# Nanobody variants against a VRR-NUC domain-containing protein

The target is a VRR-NUC domain-containing protein from Mycobacteriales.

Target sequence: MSTRPTAPRESAVERHLVQRCAEIGVLCLKFTSPGHVGVPDRVLMGHDANGDSVTLFVEVKRPGEVPRPNQVATIQKMRDHGQHAVVADSKSQVDVLLDDYFTRPAVPITERDPHDAPLPGRAGHIVTSLY

Starting nanobody, numbered sequentially: EVQLVESGGGLVQPGGSLTLSCAASGSVSDILRMAWYRQAPGKKRELVAGIRPNGATTYMDSVKGRFTISRDNAKNSVYLQMNSLRAEDTAVYYCTALVLDRTTMKFVIYWGQGTLVTVSS

The two are predicted to dock like this:
Amino acid sequence: MSTRPTAPRESAVERHLVQRCAEIGVLCLKFTSPGHVGVPDRVLMGHDANGDSVTLFVEVKRPGEVPRPNQVATIQKMRDHGQHAVVADSKSQVDVLLDDYFTRPAVPITERDPHDAPLPGRAGHIVTSLY
Amino acid sequence: EVQLVESGGGLVQPGGSLTLSCAASGSVSDILRMAWYRQAPGKKRELVAGIRPNGATTYMDSVKGRFTISRDNAKNSVYLQMNSLRAEDTAVYYCTALVLDRTTMKFVIYWGQGTLVTVSS
Repeated sequence: MSTRPTAPRESAVERHLVQRCAEIGVLCLKFTSPGHVGVPDRVLMGHDANGDSVTLFVEVKRPGEVPRPNQVATIQKMRDHGQHAVVADSKSQVDVLLDDYFTRPAVPITERDPHDAPLPGRAGHIVTSLY
Repeated sequence: EVQLVESGGGLVQPGGSLTLSCAASGSVSDILRMAWYRQAPGKKRELVAGIRPNGATTYMDSVKGRFTISRDNAKNSVYLQMNSLRAEDTAVYYCTALVLDRTTMKFVIYWGQGTLVTVSS
């Protein structure tokens, strides 16, 4: 039998964040800052309801886990410099954050007629669903 | 830390209009989004409209073009203008606020007590 994991390799909350970002077209990348402690694990990039670019930093914790003091301090500094930065520790918090900061546009920033053909280079599909 | 006071509900004829108001007090600088939810008898609570501090808005499909959410920063208030009301809009409407906890940088959702909107002839 395979070895039992002592802890999940990736938390259910983080997997949910990645899955939801993929579903709604939000770019979800790991974020690091070598030499600086306490930066959030993830950076999310997309657009809000007005079509403006949004960048959101998220520290993902297991349910009930609190961030370390240096993580809280770093997130506060990021917010003081005008960035969106928060901690999430549940799937429902992830869903609320994505709804709050991002609205999936019905059309890309470059305006397109909803009857247009699919963009070139897609995996063989030639029909875009109507809006 | 945040208190929400709703007003503006009542009885209205189909095709009529109402404006719901929600005033926030307390740690209002920590609010990440305000929103209206509604719950009709026998149905699940659903998000109706939301507004972020930067003015970005979200609407459920069935109310687009009829309802408008707006905010007044000076009064720390949000409003839901409801036009062309239909019987299916009858529900208890709840103001909500998504509020940051500064000690953990997590957030919580606060709910108002609700205001009844009845659309009936």

All structures and changes in binding described here are computed predictions, not measurements.

## Step 1: K106→R

Q: Does K106→R, in the binder's CDR3, bring stronger predicted binding than the starting design's?

A: No, it is about level, and the start remains the incumbent. Lysine forms a salt bridge with target D89 and a hydrogen bond to the backbone of target E65. Arginine keeps the bridge and trades the hydrogen bond for contact with target P67, apparently an even exchange.

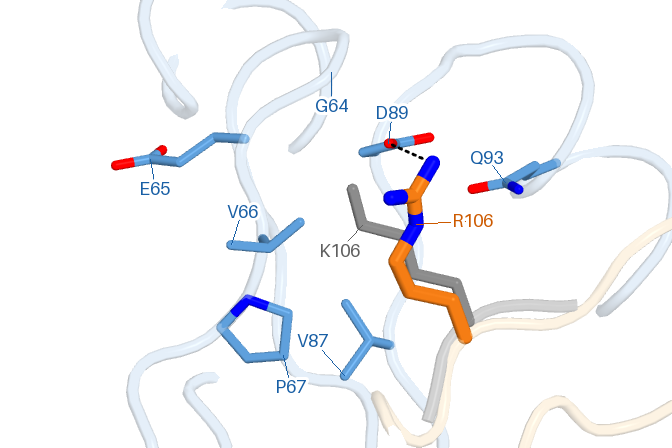
Binder K106→R, with the old side chain gray, the new one orange, and target residues including E65, P67 and D89 blue. Dashes in these pictures mark polar contacts in a single prediction; the discussion ignores those that don't recur across predictions.

## Step 2: T58→S and F107→Y

Q: Would dropping the pair T58→S (CDR2) and F107→Y (CDR3) mean missing a better binder?

A: No, predicted binding is about the same, and neither is kept. Phenylalanine lies against target Q93, V96 and L97. Tyrosine gives up V96 but reaches target V86 and hydrogen-bonds to target Y101. Serine settles against target T103, which threonine only grazes.

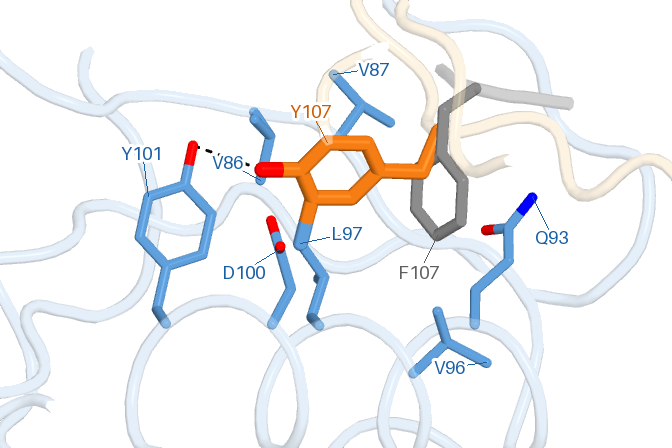
Binder F107→Y among target V86, V96, L97 and Y101.

## Step 3: T103→Y and F107→A

Q: Judge the CDR3 variant with T103→Y and F107→A: does predicted binding drop?

A: No, it climbs, making this the incumbent. The binder shifts, and A107 gives up the ring's helix packing, touches target V86 and forms a backbone hydrogen bond with target V87. A small side chain may let the loop approach that strand. Binder residue 103 only brushes target V72 before and after, but neither replacement can be credited alone.

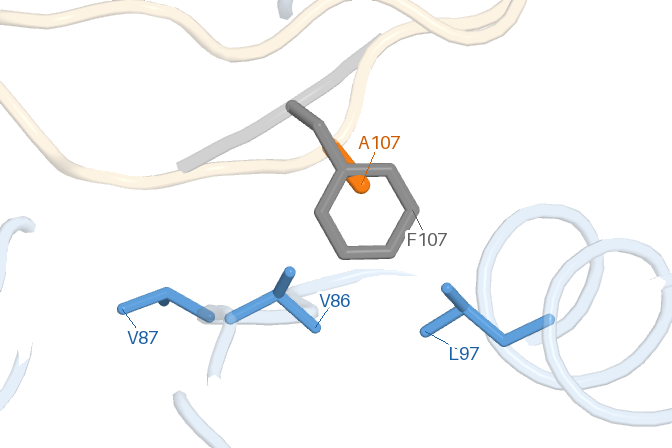
Binder F107→A near target V86, V87 and L97, with the old binder overlaid on the new pose.

## Step 4: R102→N

Q: Does R102→N, in CDR3, lose or gain predicted affinity relative to the incumbent?

A: Neither, so arginine stays. It hydrogen-bonds to target Q76 but sits near the similarly charged target R79. Asparagine, which just grazes target V72, removes both the bond and the repulsion, and these effects may cancel.

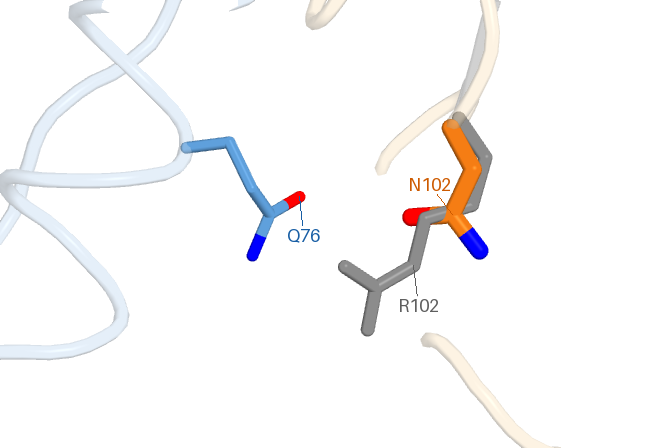
Binder R102→N beside target Q76.

## Step 5: L98→Q

Q: Where does L98→Q, in CDR3, belong: stronger binder, weaker binder or no change?

A: Weaker, by prediction, so leucine stays. It lightly touches target V96, L97 and D100. Glutamine rests on V96, but the binder moves and its R52 loses a hydrogen bond to the D100 backbone. A polar amide probably suits this largely hydrophobic patch poorly.

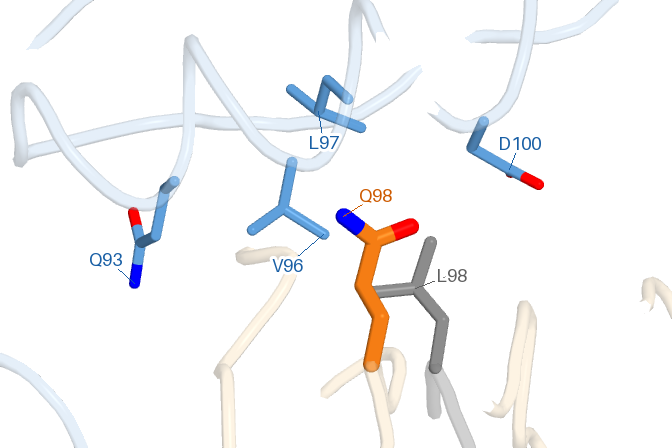
Binder L98→Q near target V96, L97 and D100.

## Step 6: M105→V

Q: Is the binder improved by M105→V, in CDR3?

A: It appears not; predicted binding worsens, and methionine stays. Both residues contact target V72, I75 and Q76 and share a backbone hydrogen bond with target V87. Shorter, branched valine may fit this helix only by moving the binder, whose R52 again loses its bond to target D100.

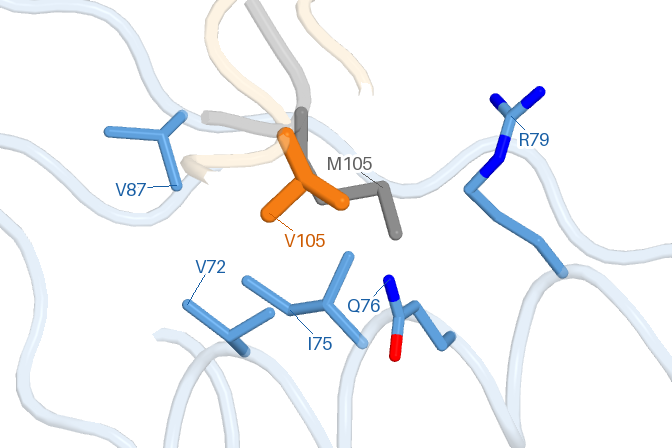
Binder M105→V beside target V72, I75 and Q76.

## Step 7: T104→L

Q: Does T104→L, in CDR3, bring stronger predicted binding than the incumbent's?

A: No, the two roughly match, and threonine stays. Leucine keeps threonine's contact with target P67 and adds target V66, while binder K106 loses its hydrogen bond to target E65. That loss may offset the extra packing.

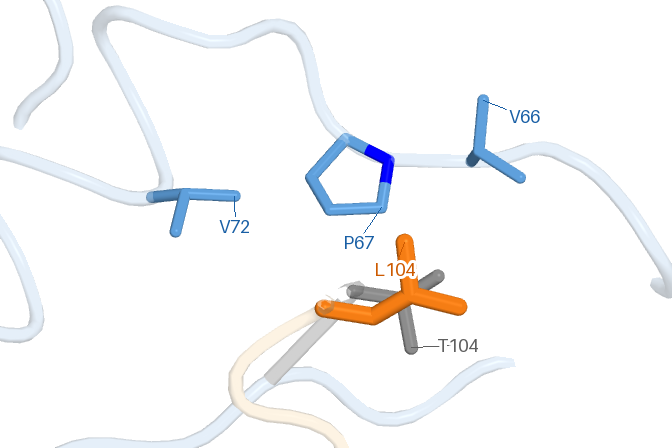
Binder T104→L near target V66, P67 and V72.

## Step 8: M105→T

Q: Would leaving M105→T off the panel mean missing a better binder?

A: No, leave it off; predicted binding falls steeply. The variant has no reliable modelled placement, so its contacts cannot be read. Short, polar threonine is plausibly a poor substitute for methionine against target V72 and I75.

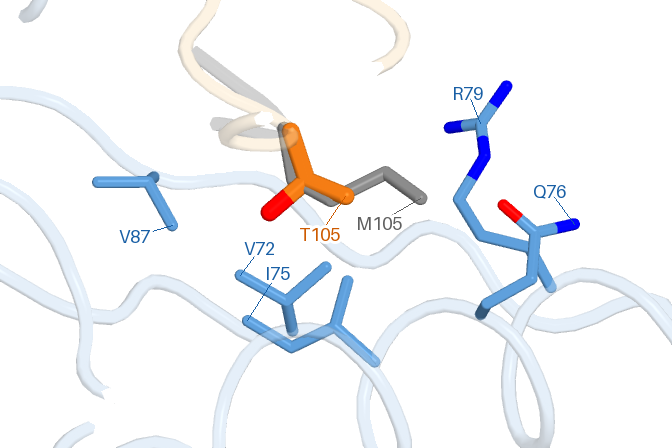
Binder M105→T with target V72, I75, Q76 and V87.

## Step 9: K106→I

Q: Judge K106→I: does predicted binding drop?

A: No, it holds steady, and the incumbent stands. Isoleucine keeps contact with target V87 but lacks lysine's bonds to target E65 and D89, so these look dispensable. A new hydrogen bond from binder Y37 to target D99 may compensate.

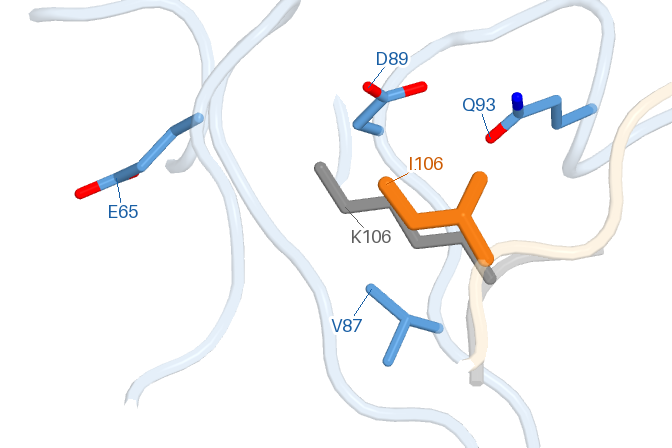
Binder K106→I near target E65, V87 and D89, with the old binder overlaid on the new pose.

## Step 10: K106→M

Q: Does K106→M lose or gain predicted affinity?

A: Neither, so lysine stays. Methionine lies against target V87 and D89 as lysine does, without the salt bridge or hydrogen bond. This suggests that lysine's hydrocarbon stem does much of its work.

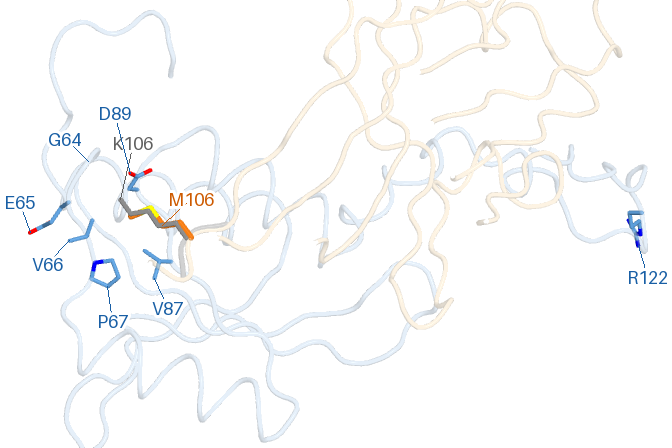
Binder K106→M near target E65, V87 and D89.

## Step 11: K106→Y

Q: Which bin fits K106→Y: stronger, weaker or unchanged?

A: Weaker in the prediction, so it is set aside. No trustworthy pose shows what becomes of the contacts with target V87 and D89. Since arginine, isoleucine and methionine are tolerated, the rigid ring is a likelier cause than the lost charge.

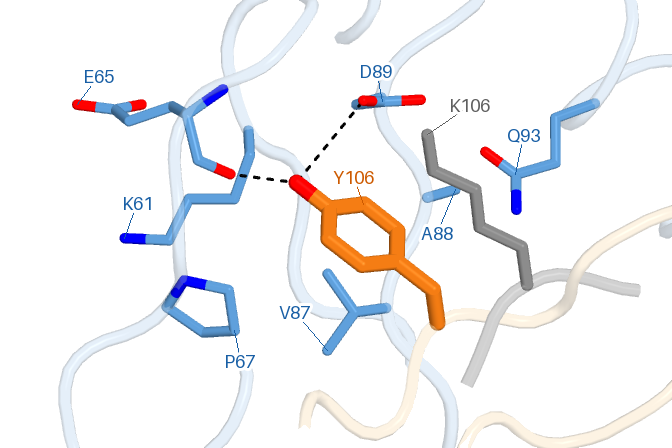
Binder K106→Y with target E65, P67, V87 and D89.

## Step 12: I109→P

Q: Is the binder improved by I109→P, in CDR3?

A: It appears so; predicted binding strengthens, and this becomes the incumbent. Both residues rest on target V96, but the pose adjusts. Binder M105 gains packing with target V87 and binder K106 with target Q93, while binder T104 leaves target P67 and some hydrogen bonds lapse. Proline may favorably stiffen the loop, though the contacts do not settle this.

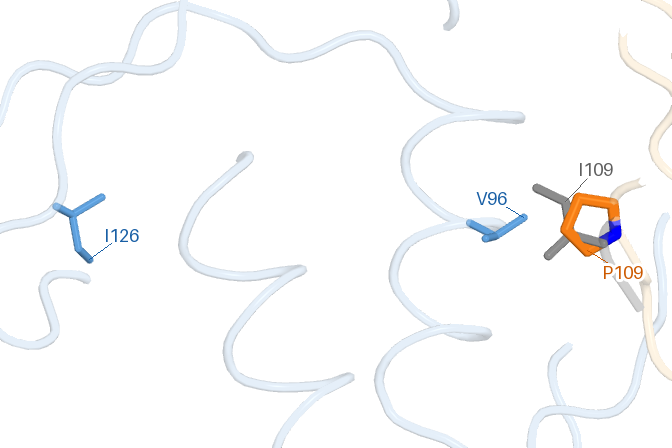
Binder I109→P near target V96 and I126.

## Step 13: Y103→R

Q: Does Y103→R bring stronger predicted binding than the incumbent's?

A: No, it weakens, and tyrosine stays. Tyrosine only skims target V72, and arginine skims target V66 and V72, so direct contacts explain little. Elsewhere, the losses include binder R52's packing on target Y101 and binder M105's on target V87.

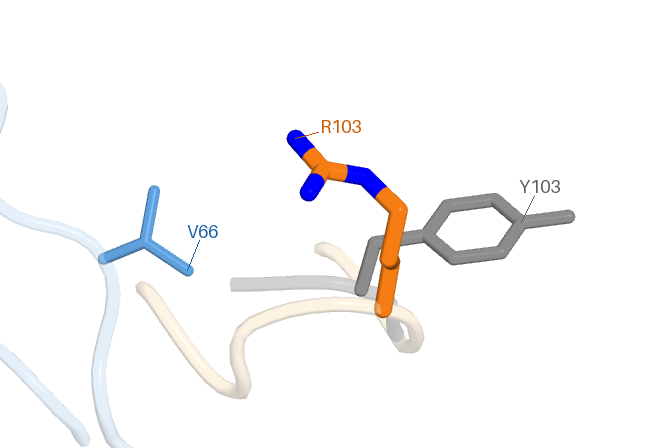
Binder Y103→R beside target V66.

## Step 14: M105→N

Q: If M105→N is dropped from the panel, is a better binder missed?

A: No, drop it; predicted binding declines sharply. Asparagine keeps the backbone bond to target V87 and adds a hydrogen bond to target V72's backbone. Yet methionine's packing across target V72, I75, Q76 and V87 shrinks to I75 alone. Hydrophobic coverage seems to matter more here than an added polar bond.

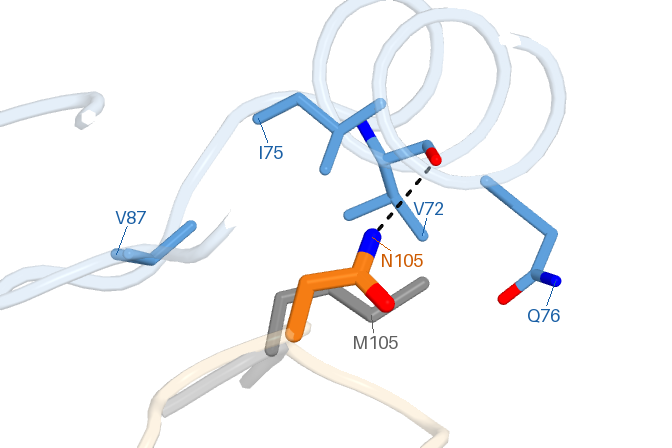
Binder M105→N among target V72, I75, Q76 and V87.

## Step 15: L32→N and T58→K

Q: Judge L32→N (CDR1) together with T58→K (CDR2): does predicted binding drop?

A: Yes, greatly, and neither is kept. Leucine lightly touches target R79, V86 and Y101, whereas asparagine finds no lasting contact. At binder position 58, packing on target D48 gives way to a hydrogen bond with target D99's backbone. Either the lost hydrophobic residue or the long, charged newcomer could be responsible.

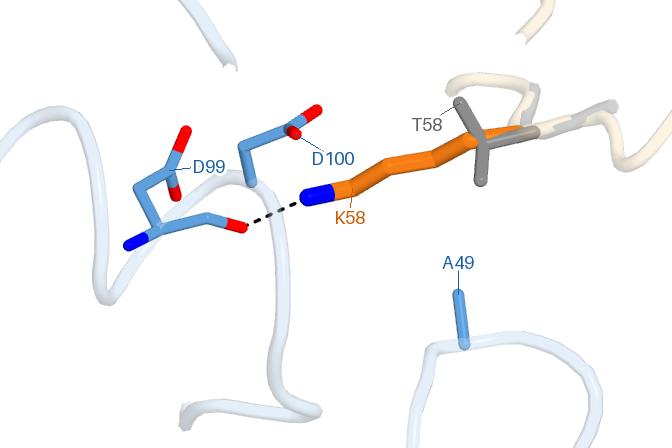
Binder T58→K near target A49, D99 and D100, with the old binder overlaid on the new pose.

## Step 16: R33→W

Q: Does R33→W, in CDR1, lose or gain predicted affinity?

A: It gains, and becomes the incumbent. Arginine concentrates on target D100, with a salt bridge and a hydrogen bond. Tryptophan spreads across target V96, D99 and D100. As the pose shifts, binder Y37 hydrogen-bonds to D99 and binder L98 meets V96. Broader coverage of this helix apparently outweighs the lost charge pair.

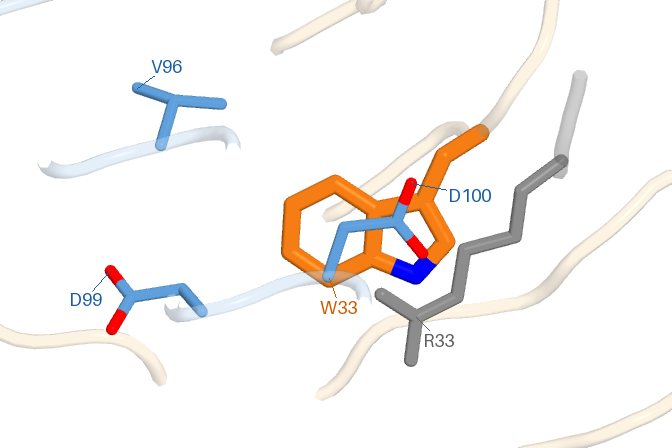
Binder R33→W beside target V96, D99 and D100.

## Step 17: T104→A

Q: How does T104→A sort: stronger, weaker or no change?

A: Far weaker by prediction, so threonine stays. In the incumbent it again rests on target P67, while the alanine variant cannot be placed with confidence. Leucine's tolerance in an earlier incumbent suggests that bulk matters more than the hydroxyl.

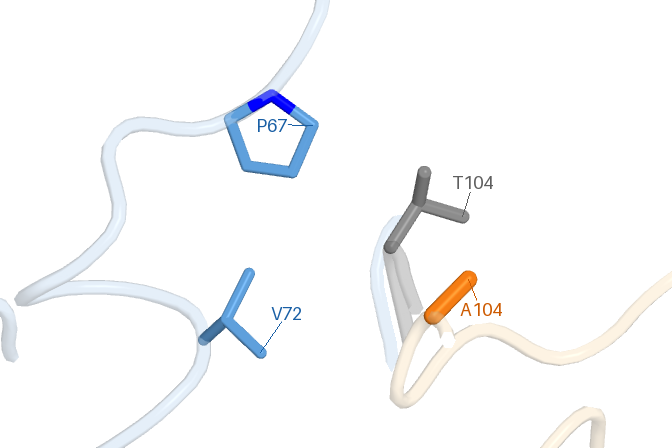
Binder T104→A near target P67 and V72, with the variant overlaid on the earlier design's pose.

## Step 18: A107→P

Q: Is the binder improved by A107→P?

A: It appears not; predicted binding is much worse, and alanine stays. Its backbone hydrogen-bonds to target V87 and Q93. Proline touches target Q93 and L97 but makes neither bond, and binder W33 slips off target V96 and D99. Proline's missing amide hydrogen and constrained ring probably disrupt pairing with the strand.

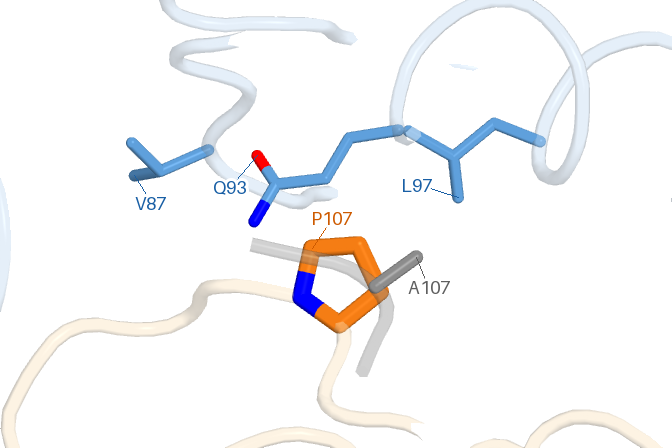
Binder A107→P near target V87, Q93 and L97, with the old binder overlaid on the new pose.

## The resulting design

The best design carries R33→W, T103→Y, F107→A and I109→P, and is predicted to bind far better than the start.

Final sequence: EVQLVESGGGLVQPGGSLTLSCAASGSVSDILWMAWYRQAPGKKRELVAGIRPNGATTYMDSVKGRFTISRDNAKNSVYLQMNSLRAEDTAVYYCTALVLDRYTMKAVPYWGQGTLVTVSS

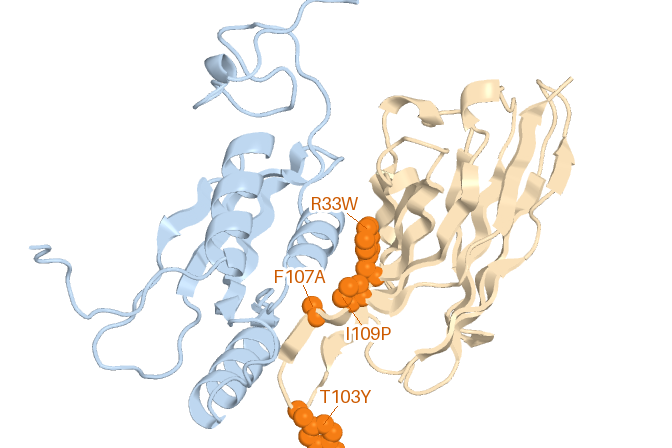
The final complex, with the target pale blue, the binder pale orange and side chains that differ from the start as orange spheres.

## What this target wants

The predictions favor a CDR3 whose backbone pairs with target V87 through binder positions 105 and 107. Position 105 does best with long, hydrophobic methionine against target V72, I75 and Q76. Alanine at 107 is favored together with tyrosine at 103. Position 104 seems to need some bulk against target P67, while 106 accepts several nonaromatic side chains, charged or neutral.

On the target helix bearing V96, D99 and D100, the predictions favor broad packing from binder W33, L98 and P109, supported by polar bonds from binder Y37 and R52.

They disfavor short or polar residues at binder position 105, alanine at 104, proline at 107, and N32 combined with K58. Glutamine at 98, arginine at 103 and tyrosine at 106 are also expected to weaken binding.